# Side-chain swaps in a nanobody against a Streptococcus henryi protein

The target is a predicted thioesterase from Streptococcus henryi.

Target sequence: MSIFIKHYHTNLEHSAQAMGSGTLQVLSTPSLVAFMENATLSAIEDKISNQETSVGTRMEINHLAASKIGNTIKVVVTEISNNGRQFLFTIEAYDDNKLIGTAKHTRVKVDIDRFLAKVN

Starting nanobody, numbered sequentially rather than by an antibody scheme: QVQLQESGGGLVQAGGSLRLSCAASGGKVRNYAMGWFRQAPGKEREFVAASSRGGGSTYYADSVRGRFTISRDNAKNTVYLEMNSLKPEDTAVYYCAASDSVGPPSSPAKGYDFWGQGTQVTVSS

A model of the two together, with the target as the first chain:
Amino acid sequence: MSIFIKHYHTNLEHSAQAMGSGTLQVLSTPSLVAFMENATLSAIEDKISNQETSVGTRMEINHLAASKIGNTIKVVVTEISNNGRQFLFTIEAYDDNKLIGTAKHTRVKVDIDRFLAKVN
Amino acid sequence: QVQLQESGGGLVQAGGSLRLSCAASGGKVRNYAMGWFRQAPGKEREFVAASSRGGGSTYYADSVRGRFTISRDNAKNTVYLEMNSLKPEDTAVYYCAASDSVGPPSSPAKGYDFWGQGTQVTVSS
């Protein structure tokens, strides 16, 4: 079952070589994580007020297969649970219908001004 | 899919000021990098200004730095371009653009996939 789907076009800047996380021109794990995190951010947009945002606190990922640069990655959020300010996500990623990754992710809803004041 | 509509263009005398608006629907501006571009007749479209995702950083073309300001109003889901000290060479159609690209951008002037229809700004001497 899918709750939210988003597609991500890949380019050379997403490669392991460009990111410095590996030596090959294939989709890097950090970039896949960024796509998955962006998908979860987008998936709860309607539950976040203009004074709020969500911040990630945990990401567990399995990067199961390589993808060529230039391919489009489909990220599917399959489950969202919400308890207070905390959101938990189950995520899958696909390259041309092939499962290339799975993840569990946690985001916390925060007040933007209050959060930034603590960081500065 | 985000849709963008510019407004606020018109005729203004050199030295004058004008504020353009870009209203968004189908997506929230806070989740996009937002940019303004312009195209004068017979010329290529050029970068004017950009605001990073979330509004944390702003960027300007050298030709408008110090005169133009990009800003956001998340409550109205709108992006603005405040243009001061206008010159005849600022005459162009101004376009609002959005990017939901993820990862490190190579340039604030590139990677925009969603575009408005444009609004005409004419600066008379």

Every structure and outcome here is a computed view of the interface, not an experimental measurement.

## Ser29, His30 and Asp103

The first mutant has serine in place of Val29 and histidine in place of Arg30 in CDR1, plus aspartate in place of Gly103 in CDR3. It ranks better and becomes the parent sequence.

Arg30 hydrogen-bonds to the target backbone at Ile48, Ser49 and Glu52. Histidine keeps only the last bond, but rests against target Asn50 and Ile112. Elsewhere, the binder's Lys28, Asn31 and Asn77 gain contacts with target Ile48, Leu41 and Asn50, respectively. Position 29 makes no lasting contact, and Asp103 lies near a like charge, target Glu13. The added packing may outweigh that repulsion, though no swap can be credited alone.

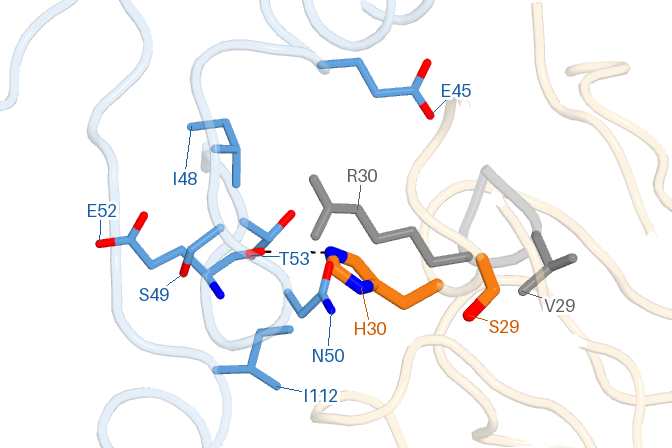
Histidine in place of Arg30 and serine in place of Val29 (old side chains gray, new orange), with target residues including Asn50, Glu52 and Ile112 in blue. Each close-up shows one of several predicted models, with close polar atoms joined by dashes; the text follows the consensus of the predictions, so the two can differ.

## Asp28, His53 and Gly102

With aspartate in place of Lys28, histidine in place of Arg53 and glycine in place of Val102, predicted affinity is far lower.

No reliable binding pose emerges, so only the old contacts offer clues. Lys28 engages target Glu45, Ile48 and Asn50, Val102 nestles against target Tyr8, Phe35 and Asn38, and Arg53 in CDR2 merely grazes that asparagine. Aspartate may repel the glutamate, while glycine gives up valine's hydrophobic packing.

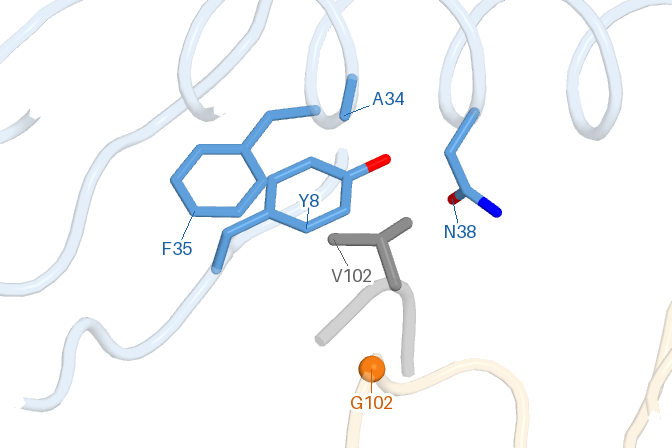
Glycine in place of Val102, overlaid on the earlier pose, with target Tyr8, Phe35 and Asn38.

## Asn26, Leu32 and Tyr103

Asparagine in place of Gly26, leucine in place of Tyr32 and tyrosine in place of Asp103 make a much poorer predicted binder.

In the parent sequence, both CDR1 residues only brush target Glu45. Removing the like charge near target Glu13 might seem helpful, but the mutant's placement is uncertain and the contacts do not explain the loss.

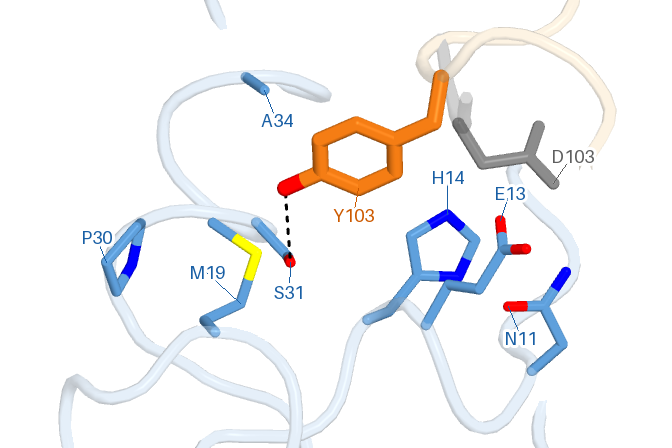
Tyrosine in place of Asp103, with target Asn11, Glu13 and His14.

## Tyr27, Lys103 and Leu104

A mutant with tyrosine in place of Gly27, lysine in place of Asp103 and leucine in place of Pro104 ranks far worse.

Lysine could in principle pair with target Glu13, yet no dependable pose appears. Gly27 and Pro104 hardly reach the target, but glycine and proline often set a loop's shape, which these swaps may disturb.

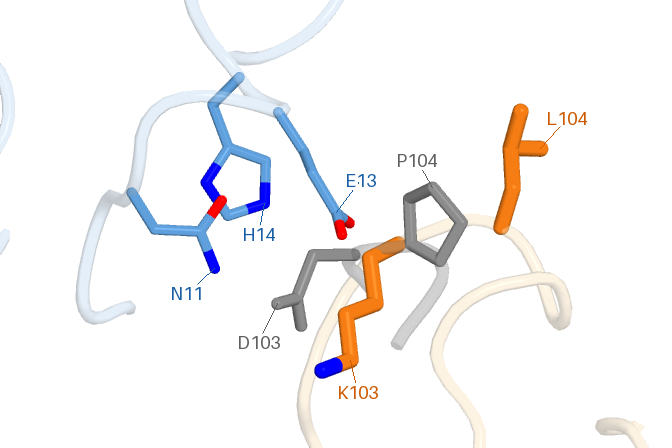
Lysine in place of Asp103 and leucine in place of Pro104, with target Glu13 and His14.

## Arg28

Arginine in place of Lys28 is predicted to impair binding severely.

Lysine lies along target Glu45 and Ile48, hydrogen-bonding to the latter's backbone and to target Asn50. Arginine keeps the charge but leaves the pose unresolved, suggesting that lysine's slimmer shape matters too.

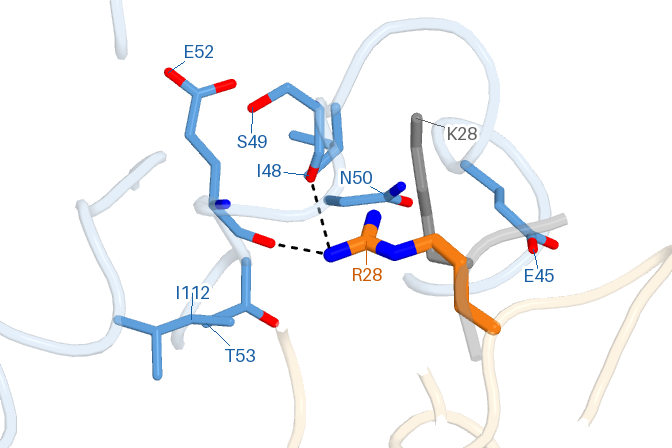
Arginine in place of Lys28, with target Glu45, Ile48 and Asn50.

## Lys32

Predicted affinity is much lower with lysine in place of Tyr32.

Although tyrosine only skims target Glu45, offering that glutamate an opposite charge yields no convincing complex. Perhaps the ring helps support CDR1.

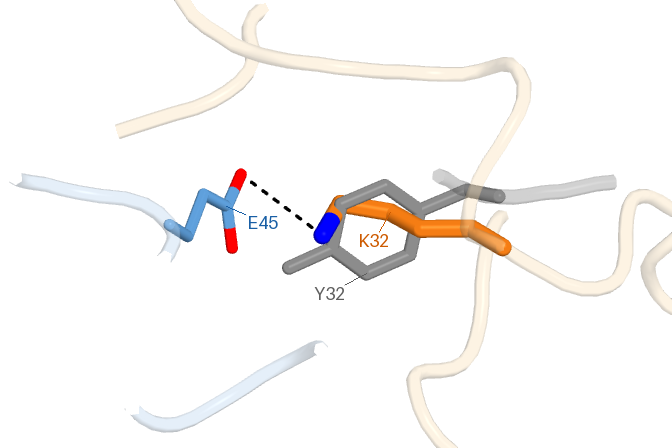
Lysine in place of Tyr32, with target Glu45.

## Lys31, Glu100 and Gln102

Together, lysine in place of Asn31, glutamate in place of Asp100 and glutamine in place of Val102 rank far worse.

Asn31 touches target Leu41 and hydrogen-bonds to target Glu45, Asp100 forms a salt bridge with target Lys6, and Val102 meets the target's aromatic patch. All three replacements are longer and may fit poorly, but the pose is too uncertain to tell.

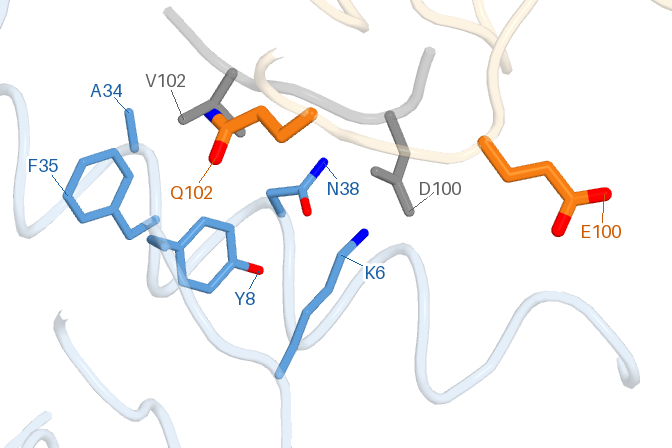
Glutamine in place of Val102 and glutamate in place of Asp100, with target Lys6, Tyr8 and Phe35.

## Ile34

Isoleucine in place of Met34 gives a better predicted binder, and the swap joins the parent sequence.

Neither side chain makes steady contact with the target. The stiffer, branched isoleucine may brace CDR1 from within, an inference the contacts cannot confirm.

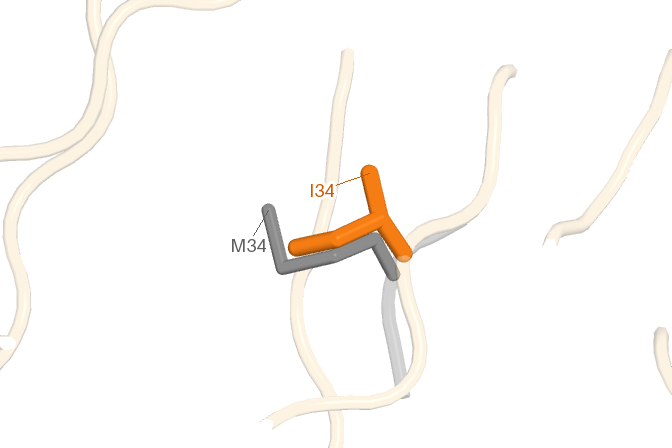
Isoleucine in place of Met34, with no target residue near enough to draw.

## His28, Lys32 and Lys104

Combining histidine in place of Lys28, lysine in place of Tyr32 and lysine in place of Pro104 sharply lowers predicted affinity.

The mutant cannot be placed with confidence. It gives up both the Lys28 side chain and Tyr32, which now hydrogen-bonds to target Glu45. Lys32 has already fared badly alone, so the loss says little about Pro104, which just grazes target Glu13.

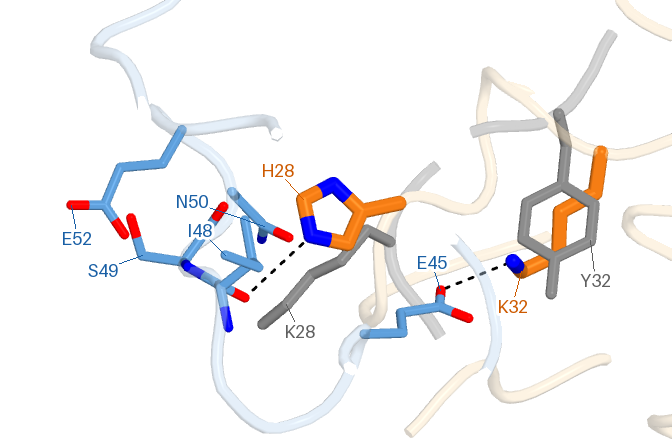
Histidine in place of Lys28 and lysine in place of Tyr32, with target Glu45, Ile48 and Asn50.

## Ile27

With isoleucine in place of Gly27, the nanobody ranks worse.

This CDR1 position still scarcely meets target Glu45, but its neighbors suffer. Lys28 loses its hydrogen bond to the target's Ile48 backbone, and Asn31 its bond to target Glu45. Glycine may permit a loop shape that isoleucine resists.

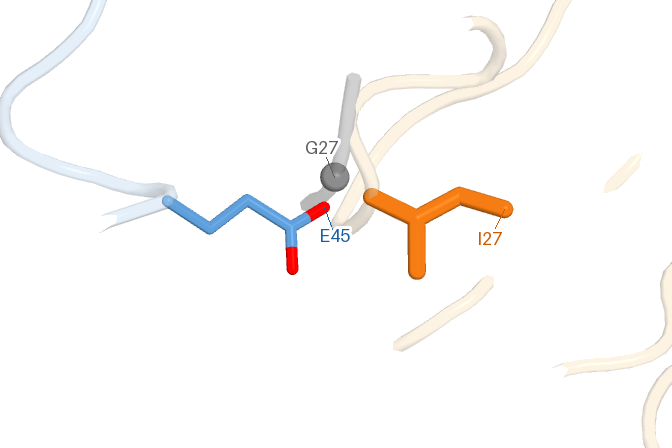
Isoleucine in place of Gly27, with target Glu45.

## His32

Histidine in place of Tyr32 makes a far poorer predicted binder.

The hydroxyl available to target Glu45 is gone, and the pose becomes doubtful. A smaller aromatic ring is apparently no substitute, even one able to form hydrogen bonds.

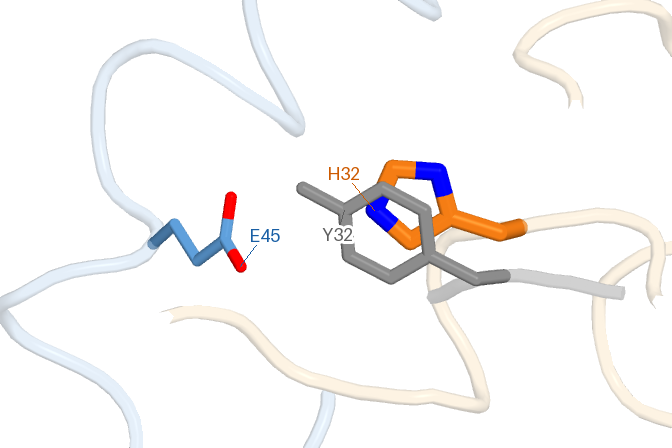
Histidine in place of Tyr32, with target Glu45.

## Phe27

Phenylalanine in place of Gly27 is predicted to impair binding greatly.

Contact with target Glu45 stays marginal. Meanwhile, Lys28 trades its hydrogen bonds to target Ile48 and Asn50 for bonds to the target backbone at Ser49 and Glu52. As with isoleucine, bulk here seems to displace an important neighbor.

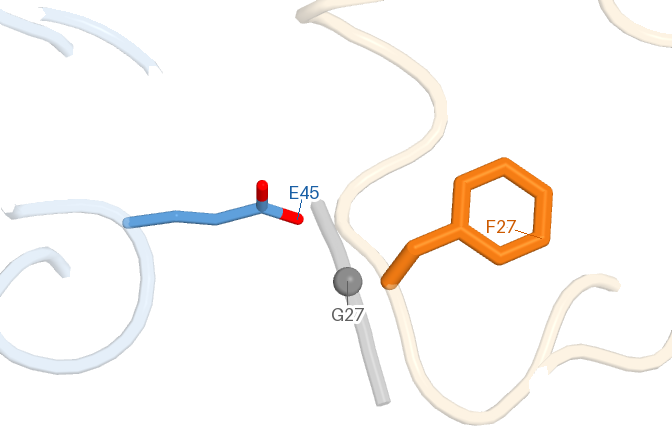
Phenylalanine in place of Gly27, with target Glu45.

## Glu108

With glutamate in place of Pro108, predicted affinity is far higher, and this mutant becomes the parent sequence.

This CDR3 position has no lasting target contact before or after. However, Asp100 adds packing and a backbone hydrogen bond to target Lys6, and Tyr32 settles against target Glu45, although Lys28 loses its bond to target Asn50. Releasing proline's backbone constraint may let the loop seat better. Whether the new charge contributes is unclear.

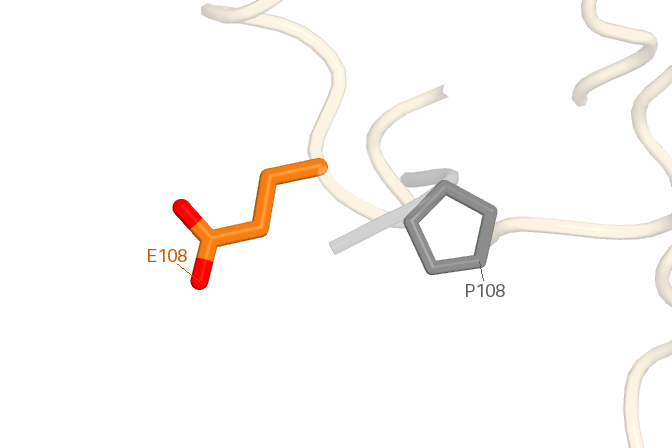
Glutamate in place of Pro108, with the old binder overlaid on the new pose and no target residue close enough to show.

## Arg31, Trp32 and Thr103

Arginine in place of Asn31, tryptophan in place of Tyr32 and threonine in place of Asp103 rank much worse.

In the parent sequence, Asn31 leans on target Leu41, Tyr32 holds target Glu45, and Asp103 now hydrogen-bonds to target His14. The mutant has no trustworthy pose. Crowding in CDR1 and loss of the aspartate's bond are both plausible causes.

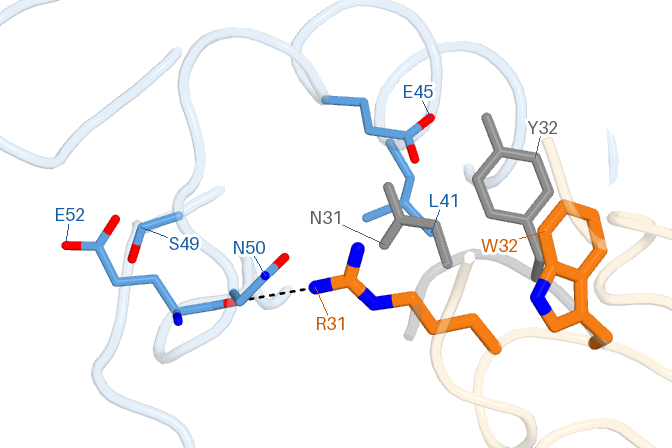
Arginine in place of Asn31 and tryptophan in place of Tyr32, with target Leu41 and Glu45.

## Arg30, Thr101 and Gly103

The mutant carrying arginine in place of His30, threonine in place of Ser101 and glycine in place of Asp103 is a much poorer predicted binder.

Two swaps restore starting residues, removing the ring against target Asn50 and Ile112 and the partner of target His14. Ser101 has no steady contact, but with the pose unresolved, its swap cannot be ruled out as a cause.

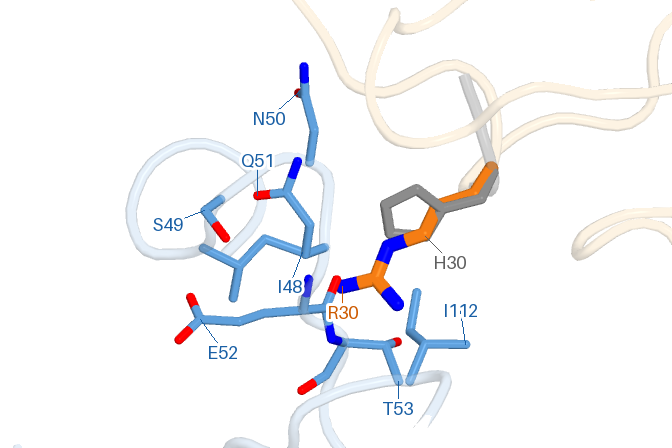
Arginine in place of His30, overlaid on the earlier pose, with target Asn50, Glu52 and Ile112.

## Ser30

Serine in place of His30 lowers predicted affinity steeply.

This single swap leaves no well-defined complex. Serine is probably too short to cover target Asn50 and Ile112 while reaching the target's Glu52 backbone.

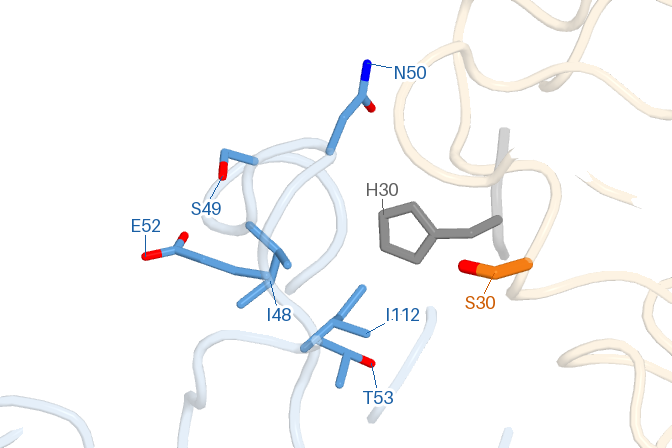
Serine in place of His30, with target Asn50, Glu52 and Ile112.

## What this target wants from a binder

The best design carries Ser29, His30, Ile34, Asp103 and Glu108. It ranks far better than the start, and its interface is predicted with confidence.

Final sequence: QVQLQESGGGLVQAGGSLRLSCAASGGKSHNYAIGWFRQAPGKEREFVAASSRGGGSTYYADSVRGRFTISRDNAKNTVYLEMNSLKPEDTAVYYCAASDSVDPPSSEAKGYDFWGQGTQVTVSS

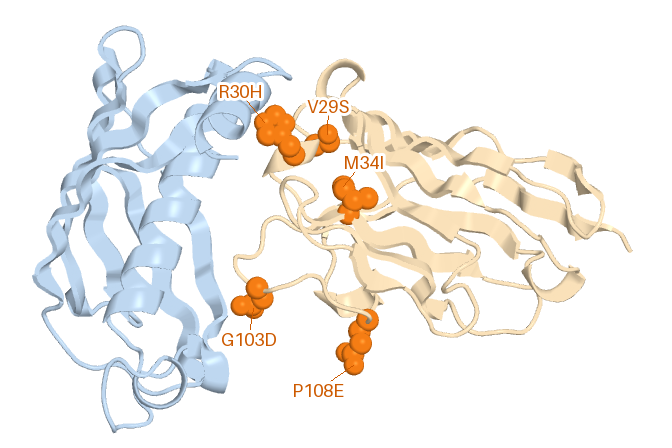
The final complex, with the target pale blue, the binder pale orange and side chains that differ from the start as orange spheres.

In CDR1, the predictions favor a slender lysine at 28 along target Glu45 and Ile48 through Asn50, a histidine ring at 30 against target Asn50 and Ile112, and a hydrogen-bonding tyrosine at 32 beside target Glu45. Single swaps support all three. Asn31 adds packing on target Leu41, while framework Ala75 and Asn77 meet target Asn50.

In CDR3, the favored design offers a short acid at 100 to target Lys6, a compact hydrophobic residue at 102 to target Tyr8, Phe35 and Asn38, and a hydrogen-bond partner at 103 to target His14. These preferences are less certain, since the positions change only in combination.

The predictions argue against bulk at 27 and against assuming that a similar charge or ring will serve at 28 or 32. They also favor Ile34 and Glu108, which lack steady target contacts and may help by shaping the loops.